# Antibody side chains at the surface of a HicB family antitoxin

The target is a type II toxin-antitoxin system HicB family antitoxin from Gemmatimonadota, possibly a single domain of it.

Target sequence: MIEYRGYTGIFEYDEEYEFFSGHIIDTRDGINFEGRTVAELKESMRHAVDDYLEFCEEKGRESPGCG

Starting antibody Fv, numbered sequentially along each chain: VH: EVQLQQSGAELVKPGASVKLSCKASGYTFTSYNVYWVKQRPGQGPEWIGEIKRGLGLTKFNEKFKSKATLTVDKSSSTAYIQLSSLTSEDSAVYYCSSKHAYLPFLSNLNYWGQGTTLTVSS VL: DVVMTQTPKFLLVSAGDRVTITCKASQSIGNNLAWYQQKPGQSPKLLIYYASNRQTGVPDRFTGSGYGTDFTFTISAVQAEDLAVYFCQQSSPFHITFGGGTKLEIK

Folding the sequences together gives this model.
Amino acid sequence: MIEYRGYTGIFEYDEEYEFFSGHIIDTRDGINFEGRTVAELKESMRHAVDDYLEFCEEKGRESPGCG
Amino acid sequence: EVQLQQSGAELVKPGASVKLSCKASGYTFTSYNVYWVKQRPGQGPEWIGEIKRGLGLTKFNEKFKSKATLTVDKSSSTAYIQLSSLTSEDSAVYYCSSKHAYLPFLSNLNYWGQGTTLTVSS
Amino acid sequence: DVVMTQTPKFLLVSAGDRVTITCKASQSIGNNLAWYQQKPGQSPKLLIYYASNRQTGVPDRFTGSGYGTDFTFTISAVQAEDLAVYFCQQSSPFHITFGGGTKLEIK
Repeated sequence: MIEYRGYTGIFEYDEEYEFFSGHIIDTRDGINFEGRTVAELKESMRHAVDDYLEFCEEKGRESPGCG
Repeated sequence: EVQLQQSGAELVKPGASVKLSCKASGYTFTSYNVYWVKQRPGQGPEWIGEIKRGLGLTKFNEKFKSKATLTVDKSSSTAYIQLSSLTSEDSAVYYCSSKHAYLPFLSNLNYWGQGTTLTVSS
Repeated sequence: DVVMTQTPKFLLVSAGDRVTITCKASQSIGNNLAWYQQKPGQSPKLLIYYASNRQTGVPDRFTGSGYGTDFTFTISAVQAEDLAVYFCQQSSPFHITFGGGTKLEIK
């Protein structure tokens, strides 16, 4: 598990495509992220959460569950 | 504001390769994935594959895995498809399209380029 | 891979007619189905997403329904401007599949 800005991500290795794939728990909306390394995976998660929070702000929705 | 501008029509000979481009504007390039669609006249569209811009990871329809190569140039916000060993079967309109990379619930924010006509003629 | 079977391939109708187009998936896709309109010489335009949600700016005469494997797209009263090819699209996490298309012409 990894955490960013109050959100928790879980991830696993996808053998077919040979990379890590993950998603945020604790949100009603689906949020996905990915990486070939753990470092890339963490960067991807930060971007995904940042984009989600930006989307929520633009729509006037409250965080952290947004939806 | 999101716009996808595709490169111009191509007329090429069998056996050649061609590289088509799709330039994005109006969003951060790393926030959207680009996928490619082939459409021959009178036929339904075919999904070729997809490239995840942040990582350069690709997914392909198996039919196109040996035919197409997908790349991105983040500095120019441009995605590319290269088609190799061209035959008349490759003559089609090729579209790029994009959806959000991280937020699949935004499927209504679906953008399409204008299409590029490829003609392979002997 | 999910196979999308779209029928009919062709419709010739009069203005004001009701049009019904179906897509059947080879396995359940829930509501993960979209409908597109493609007018001659244009790129596809999204009309319906998640089986039944109209995209912003799409007229009320366009409707979609279905869940699982059987999906229906309806134009309640066809207008001359609706001349186009219509097709469905499913998305799975790793694959996208389109229906074969329905060419709609108005006499």

All structures and binding outcomes here are computed predictions, not measurements.

## CDR-H3 and the flanking heavy loops

The first design combines heavy L103F, P104L and F105Y, and comes out behind the start in the prediction. The original residues lie against target D29 to N32, D51, Y52 and F55. The variant cannot be placed reliably, so no single swap can be blamed, and the start remains the incumbent, the best design so far.

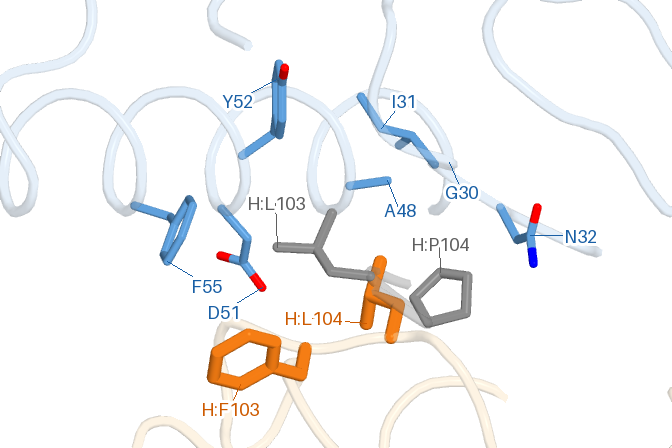
Heavy L103F and P104L overlaid on the earlier pose near target I31, N32 and Y52, with old side chains gray, new ones orange and target residues blue. The close-ups each come from a single predicted structure, whose polar contacts are dashed; the text counts only contacts that most of the models share.

Heavy S107K gives a predicted loss. This CDR-H3 serine has no steady target contact and the lysine variant has an uncertain pose, so contacts do not explain the result.

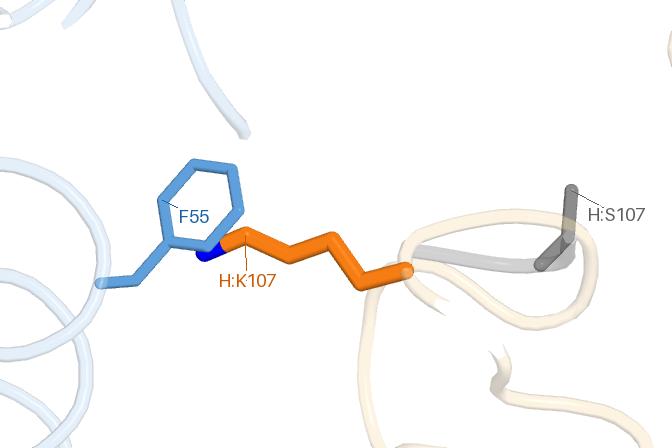
Heavy S107K near target F55, overlaid on the earlier pose.

With heavy L55Y, Y102L and L103V, the modelled interface deteriorates. In the incumbent, heavy L55 in CDR-H2 rests on target E34, G35 and E40, while heavy Y102 and L103 cover the target helix from H47 to Y52. Both patches change at once, and no dependable pose emerges.

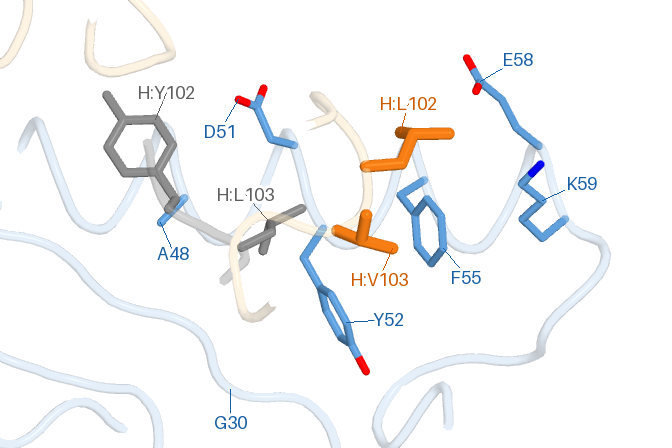
Heavy Y102L and L103V laid onto the earlier pose beside target A48, D51 and Y52.

The predicted effect of heavy F105W is negative. Tryptophan keeps the phenylalanine's contacts with target D29, Y52 and F55 and adds a hydrogen bond to the backbone of target G30. However, heavy P104 loses its packing against target G30 and N32, suggesting that the larger ring displaces its neighbour.

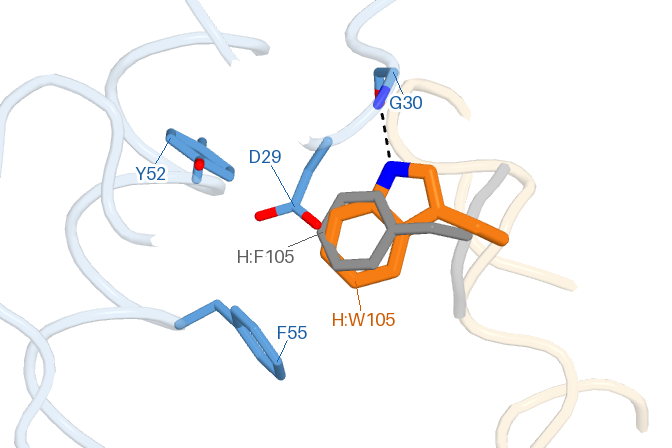
Heavy F105W among target D29, G30, Y52 and F55.

Heavy S31T, in CDR-H1, comes out behind in the prediction. Serine hydrogen-bonds to target D51, and although threonine retains a hydroxyl, its complex is uncertain. The added methyl group may be hard to accommodate.

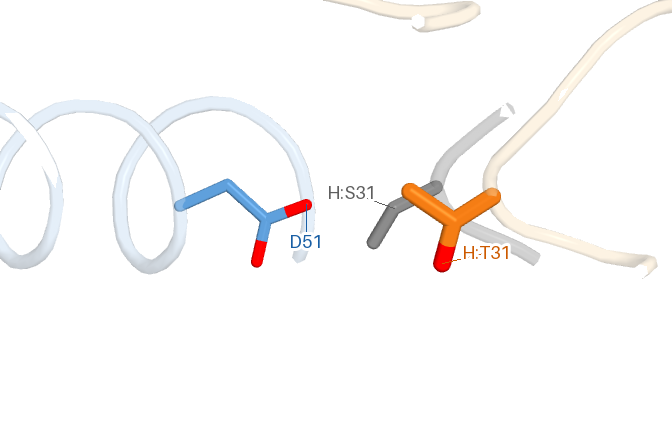
Heavy S31T beside target D51.

Combining heavy S31D, L55R and G56D brings a predicted loss. Heavy G56 only grazes target R36, and the variant has no reliable pose. Aspartate at heavy 31 could repel target D51, the serine's partner, but that effect is not isolated.

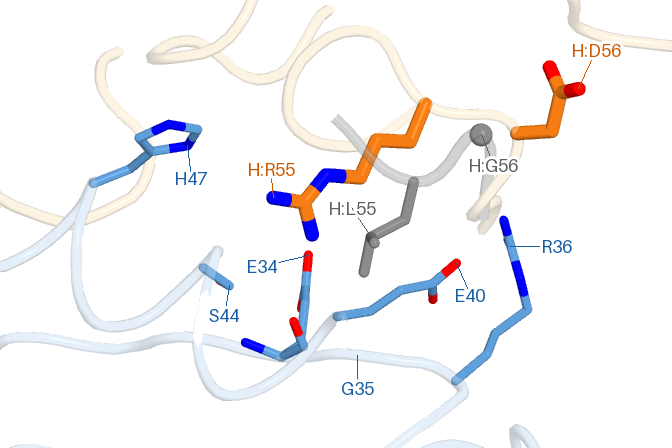
Heavy L55R and G56D overlaid on the earlier pose near target E34, R36 and E40.

The modelled interface also deteriorates with heavy Y102M, L103I and P104Y. These rework the stretch of CDR-H3 that spans target G30 to N32 and the helix around target D51. With the new placement unresolved, their separate effects are unknown.

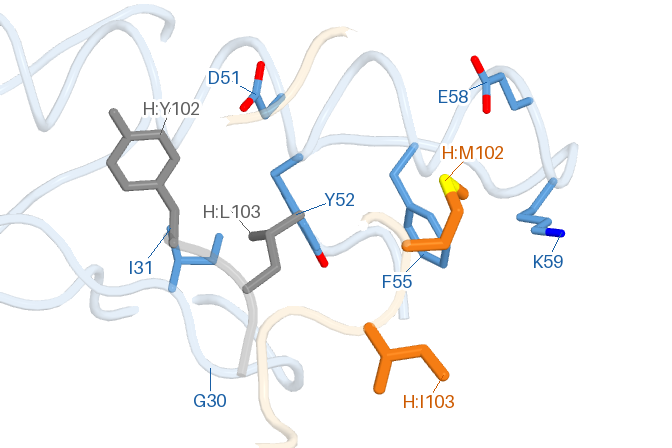
Heavy Y102M and L103I on the earlier pose, near target I31, D51 and Y52.

Heavy Y102I alone yields a predicted loss. Tyrosine packs against target H47 and A48 while its backbone hydrogen-bonds to that of target N32. The variant's pose is uncertain, but a shorter, nonaromatic side chain plausibly covers this helix less well.

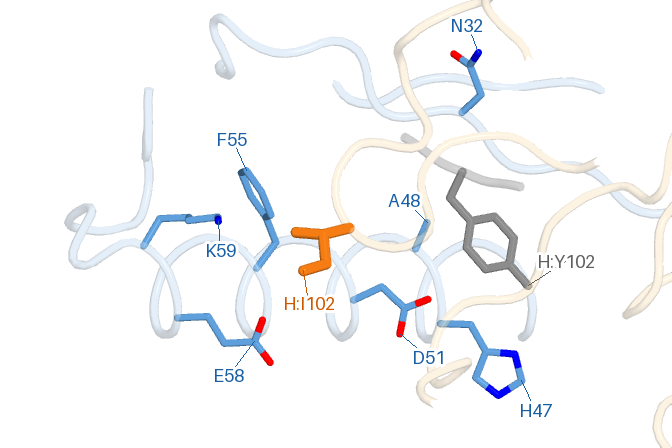
Heavy Y102I laid onto the earlier pose near target N32, H47 and A48.

## CDR-H2 and the surface around target E34

Heavy K52Y, L55Q and K59W together produce a large predicted loss. Heavy K52 forms a salt bridge with target E34, whereas heavy K59 has no steady contact. Removing both positive charges and the leucine may weaken the fit to this acidic patch, though the variant cannot be positioned with confidence.

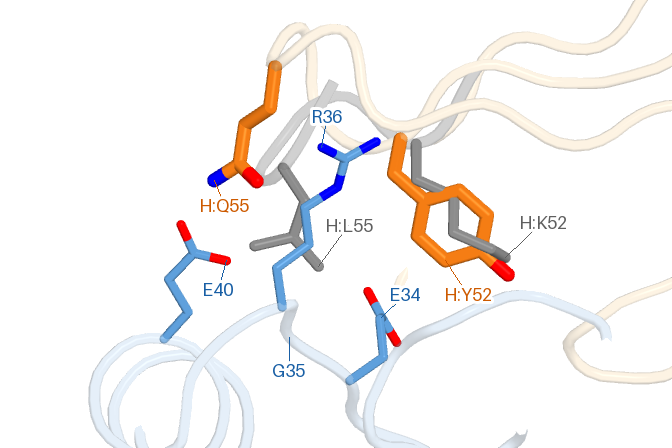
Heavy L55Q and K52Y near target E34, G35, R36 and E40.

The design with heavy K52T, L55G and F105K falls far behind in the prediction, again without a trustworthy pose. It gives up the same salt bridge, the leucine side chain and the ring against target Y52 and F55. Lysine probably suits that aromatic surface poorly, but any of the swaps could be responsible.

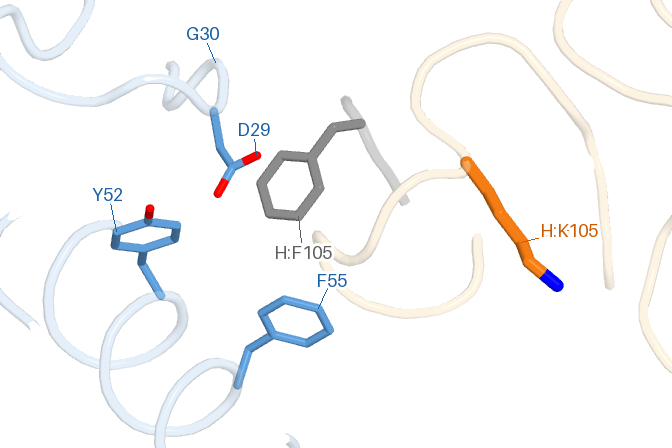
Heavy F105K overlaid on the earlier pose beside target D29, Y52 and F55.

For heavy L57Y, L103I and L106Q, the predicted effect is negative. Heavy L57 lies against target F19 and R36, and heavy L106 against target F55. Making both more polar may compromise nonpolar packing, although the variant's contacts are unresolved.

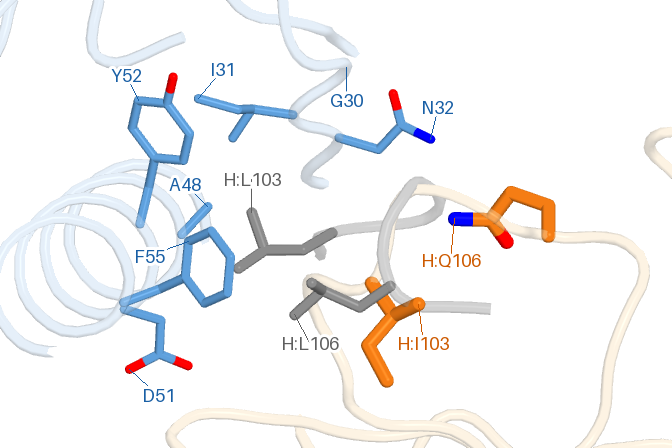
Heavy L103I and L106Q laid onto the earlier pose near target I31, Y52 and F55.

## The target helix and the neighbouring G30 loop

Heavy S31G leaves the prediction essentially unchanged and is not kept. Glycine hydrogen-bonds to target D51 through its backbone, heavy H100 also bonds to that aspartate, and heavy F29 gains packing on target D51 and E54. Considered alongside threonine, this suggests that small size matters more here than a hydroxyl.

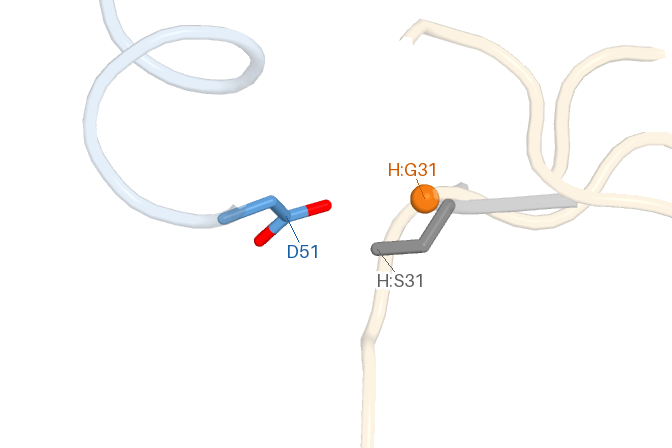
Heavy S31G next to target D51.

Heavy P104I gives a predicted gain and becomes the incumbent. Isoleucine preserves the packing on target G30 and N32, and the backbones of heavy I104 and F105 now hydrogen-bond to that of target G30. Unlike proline, isoleucine has a backbone NH to donate, which may help the loop pair with the target. Heavy H100 also gains a hydrogen bond to target D51, and heavy Y102 reaches target S44.

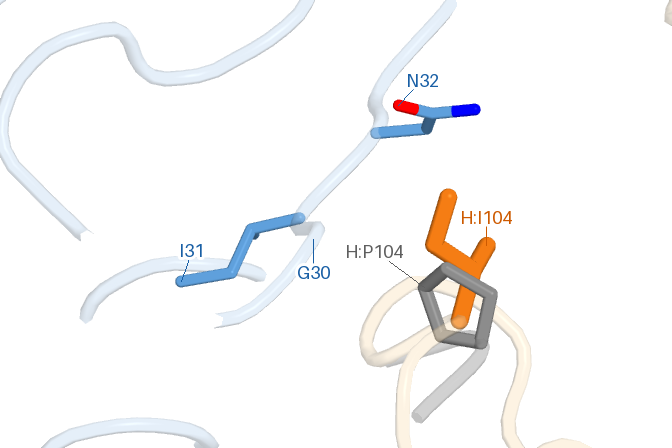
Heavy P104I beside target G30, I31 and N32.

Adding heavy G54F, heavy L103I and light I29V makes the modelled interface deteriorate sharply. The new phenylalanine in CDR-H2 reaches target E43 and H47, which glycine did not. Heavy I103 keeps target Y52 but trades I31 and D51 for F55, and light 29 in CDR-L1 makes no steady contact before or after. Heavy L55 leaves target S44 and heavy H100 loses packing on target D51, but these shifts hardly explain so large a decline.

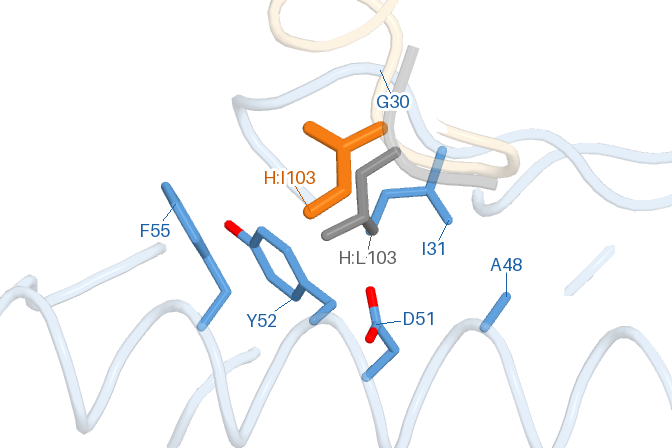
Heavy L103I among target I31, D51, Y52 and F55.

Heavy R53P, G54F and L103I come out ahead in the prediction, and all are carried forward. Heavy F54 and I103 make the same contacts as in the previous design. Heavy Y102 adds packing on target F33 and a hydrogen bond to target H47, while heavy L57 leaves target E34 and R36. Neither residue at heavy 53 steadily touches the target, so proline may act by shaping CDR-H2. Because this design also lacks light I29V, the reversal cannot be credited to proline alone.

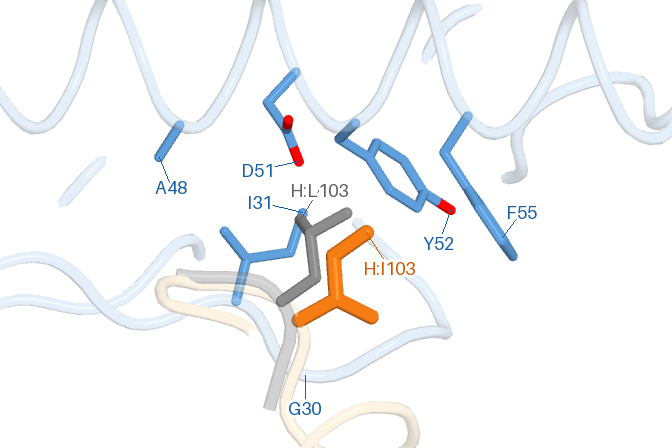
Heavy L103I with target I31, A48, D51, Y52 and F55.

Against this new incumbent, heavy F54N, L57F and H100L bring a large predicted loss. They remove the ring on target E43 and H47, enlarge a leucine now resting on target E40, and replace the histidine bonded to target D51. A leucine side chain cannot supply that hydrogen bond, but the pose is too uncertain to apportion the loss.

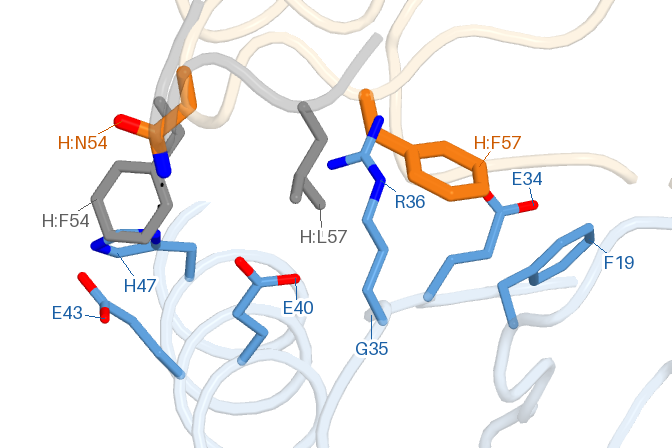
Heavy L57F and F54N near target F19, E40, E43 and H47.

The predicted effect of heavy Y102S is negative. Serine keeps the backbone bond to target N32 and the contact with target A48, but loses packing on target F33, H47 and D51 and the hydrogen bond to H47. Heavy H100 also releases target D51. As with isoleucine, the likely shortfall is the reach and breadth of the tyrosine ring.

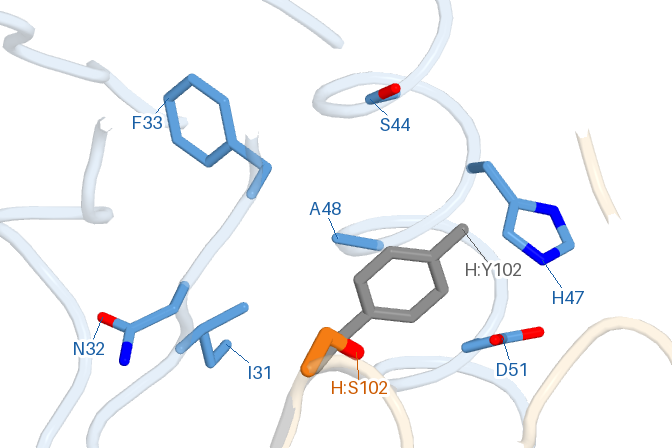
Heavy Y102S among target N32, F33, H47, A48 and D51.

## The edges of CDR-H2 and CDR-H3

With heavy K52N, S107K and N108H, the modelled interface improves, and the swaps are kept. Asparagine gives up the salt bridge to target E34, heavy K107 just brushes target N32, and heavy 108 remains without steady contact. Meanwhile, heavy L55 regains target S44 and heavy L57 packs against target F19. These contacts do not single out a cause. They do accompany a useful lesson: S107K, unfavorable alone in the starting design, can be part of a predicted gain in another setting.

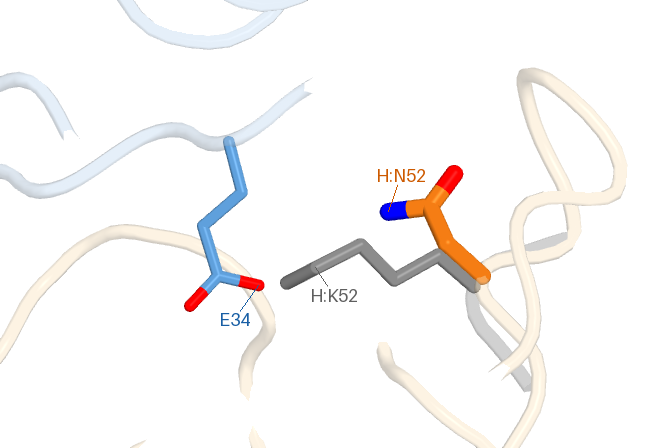
Heavy K52N near target E34.

## What the target favors

That design is the overall best, far ahead of the start in the prediction and with a confidently modelled interface. It carries heavy K52N, R53P, G54F, L103I, P104I, S107K and N108H.

Final sequence: VH: EVQLQQSGAELVKPGASVKLSCKASGYTFTSYNVYWVKQRPGQGPEWIGEINPFLGLTKFNEKFKSKATLTVDKSSSTAYIQLSSLTSEDSAVYYCSSKHAYIIFLKHLNYWGQGTTLTVSS VL: DVVMTQTPKFLLVSAGDRVTITCKASQSIGNNLAWYQQKPGQSPKLLIYYASNRQTGVPDRFTGSGYGTDFTFTISAVQAEDLAVYFCQQSSPFHITFGGGTKLEIK

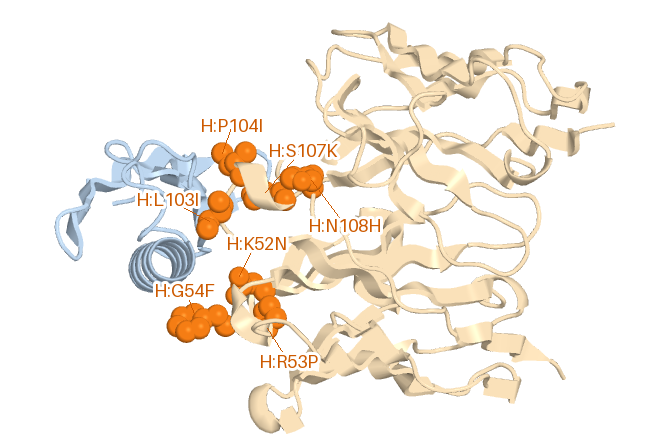
The final complex, with the target pale blue, the binder pale orange and side chains that differ from the start as orange spheres.

The predictions favor a largely hydrophobic CDR-H3 that pairs its backbone with target G30 and N32. Single swaps give the firmest guidance: tyrosine at heavy 102 against target F33, H47, A48 and D51, isoleucine over proline at heavy 104, and phenylalanine over tryptophan at heavy 105. Heavy I103, F105 and L106 together cover the aromatic patch of target Y52 and F55. Target D51 takes hydrogen bonds from heavy H100 and from a small residue, serine or glycine, at heavy 31.

The CDR-H2 preferences are less certain because they come from combined swaps. The best model has an aromatic ring at heavy 54 on target E43 and H47, a leucine at heavy 55 on target E40, E43 and S44, and another at heavy 57 on target F19, E34 and R36. Heavy K59 now supplies the salt bridge to target E34, so lysine at heavy 52 appears dispensable in this setting. Light F94 adds aromatic packing against target D14, Y17 and F19.

The predictions argue against shrinking heavy Y102, enlarging heavy F105 or placing threonine at heavy 31. More tentatively, they disfavor removing both CDR-H2 lysines at once or making the interface leucines polar.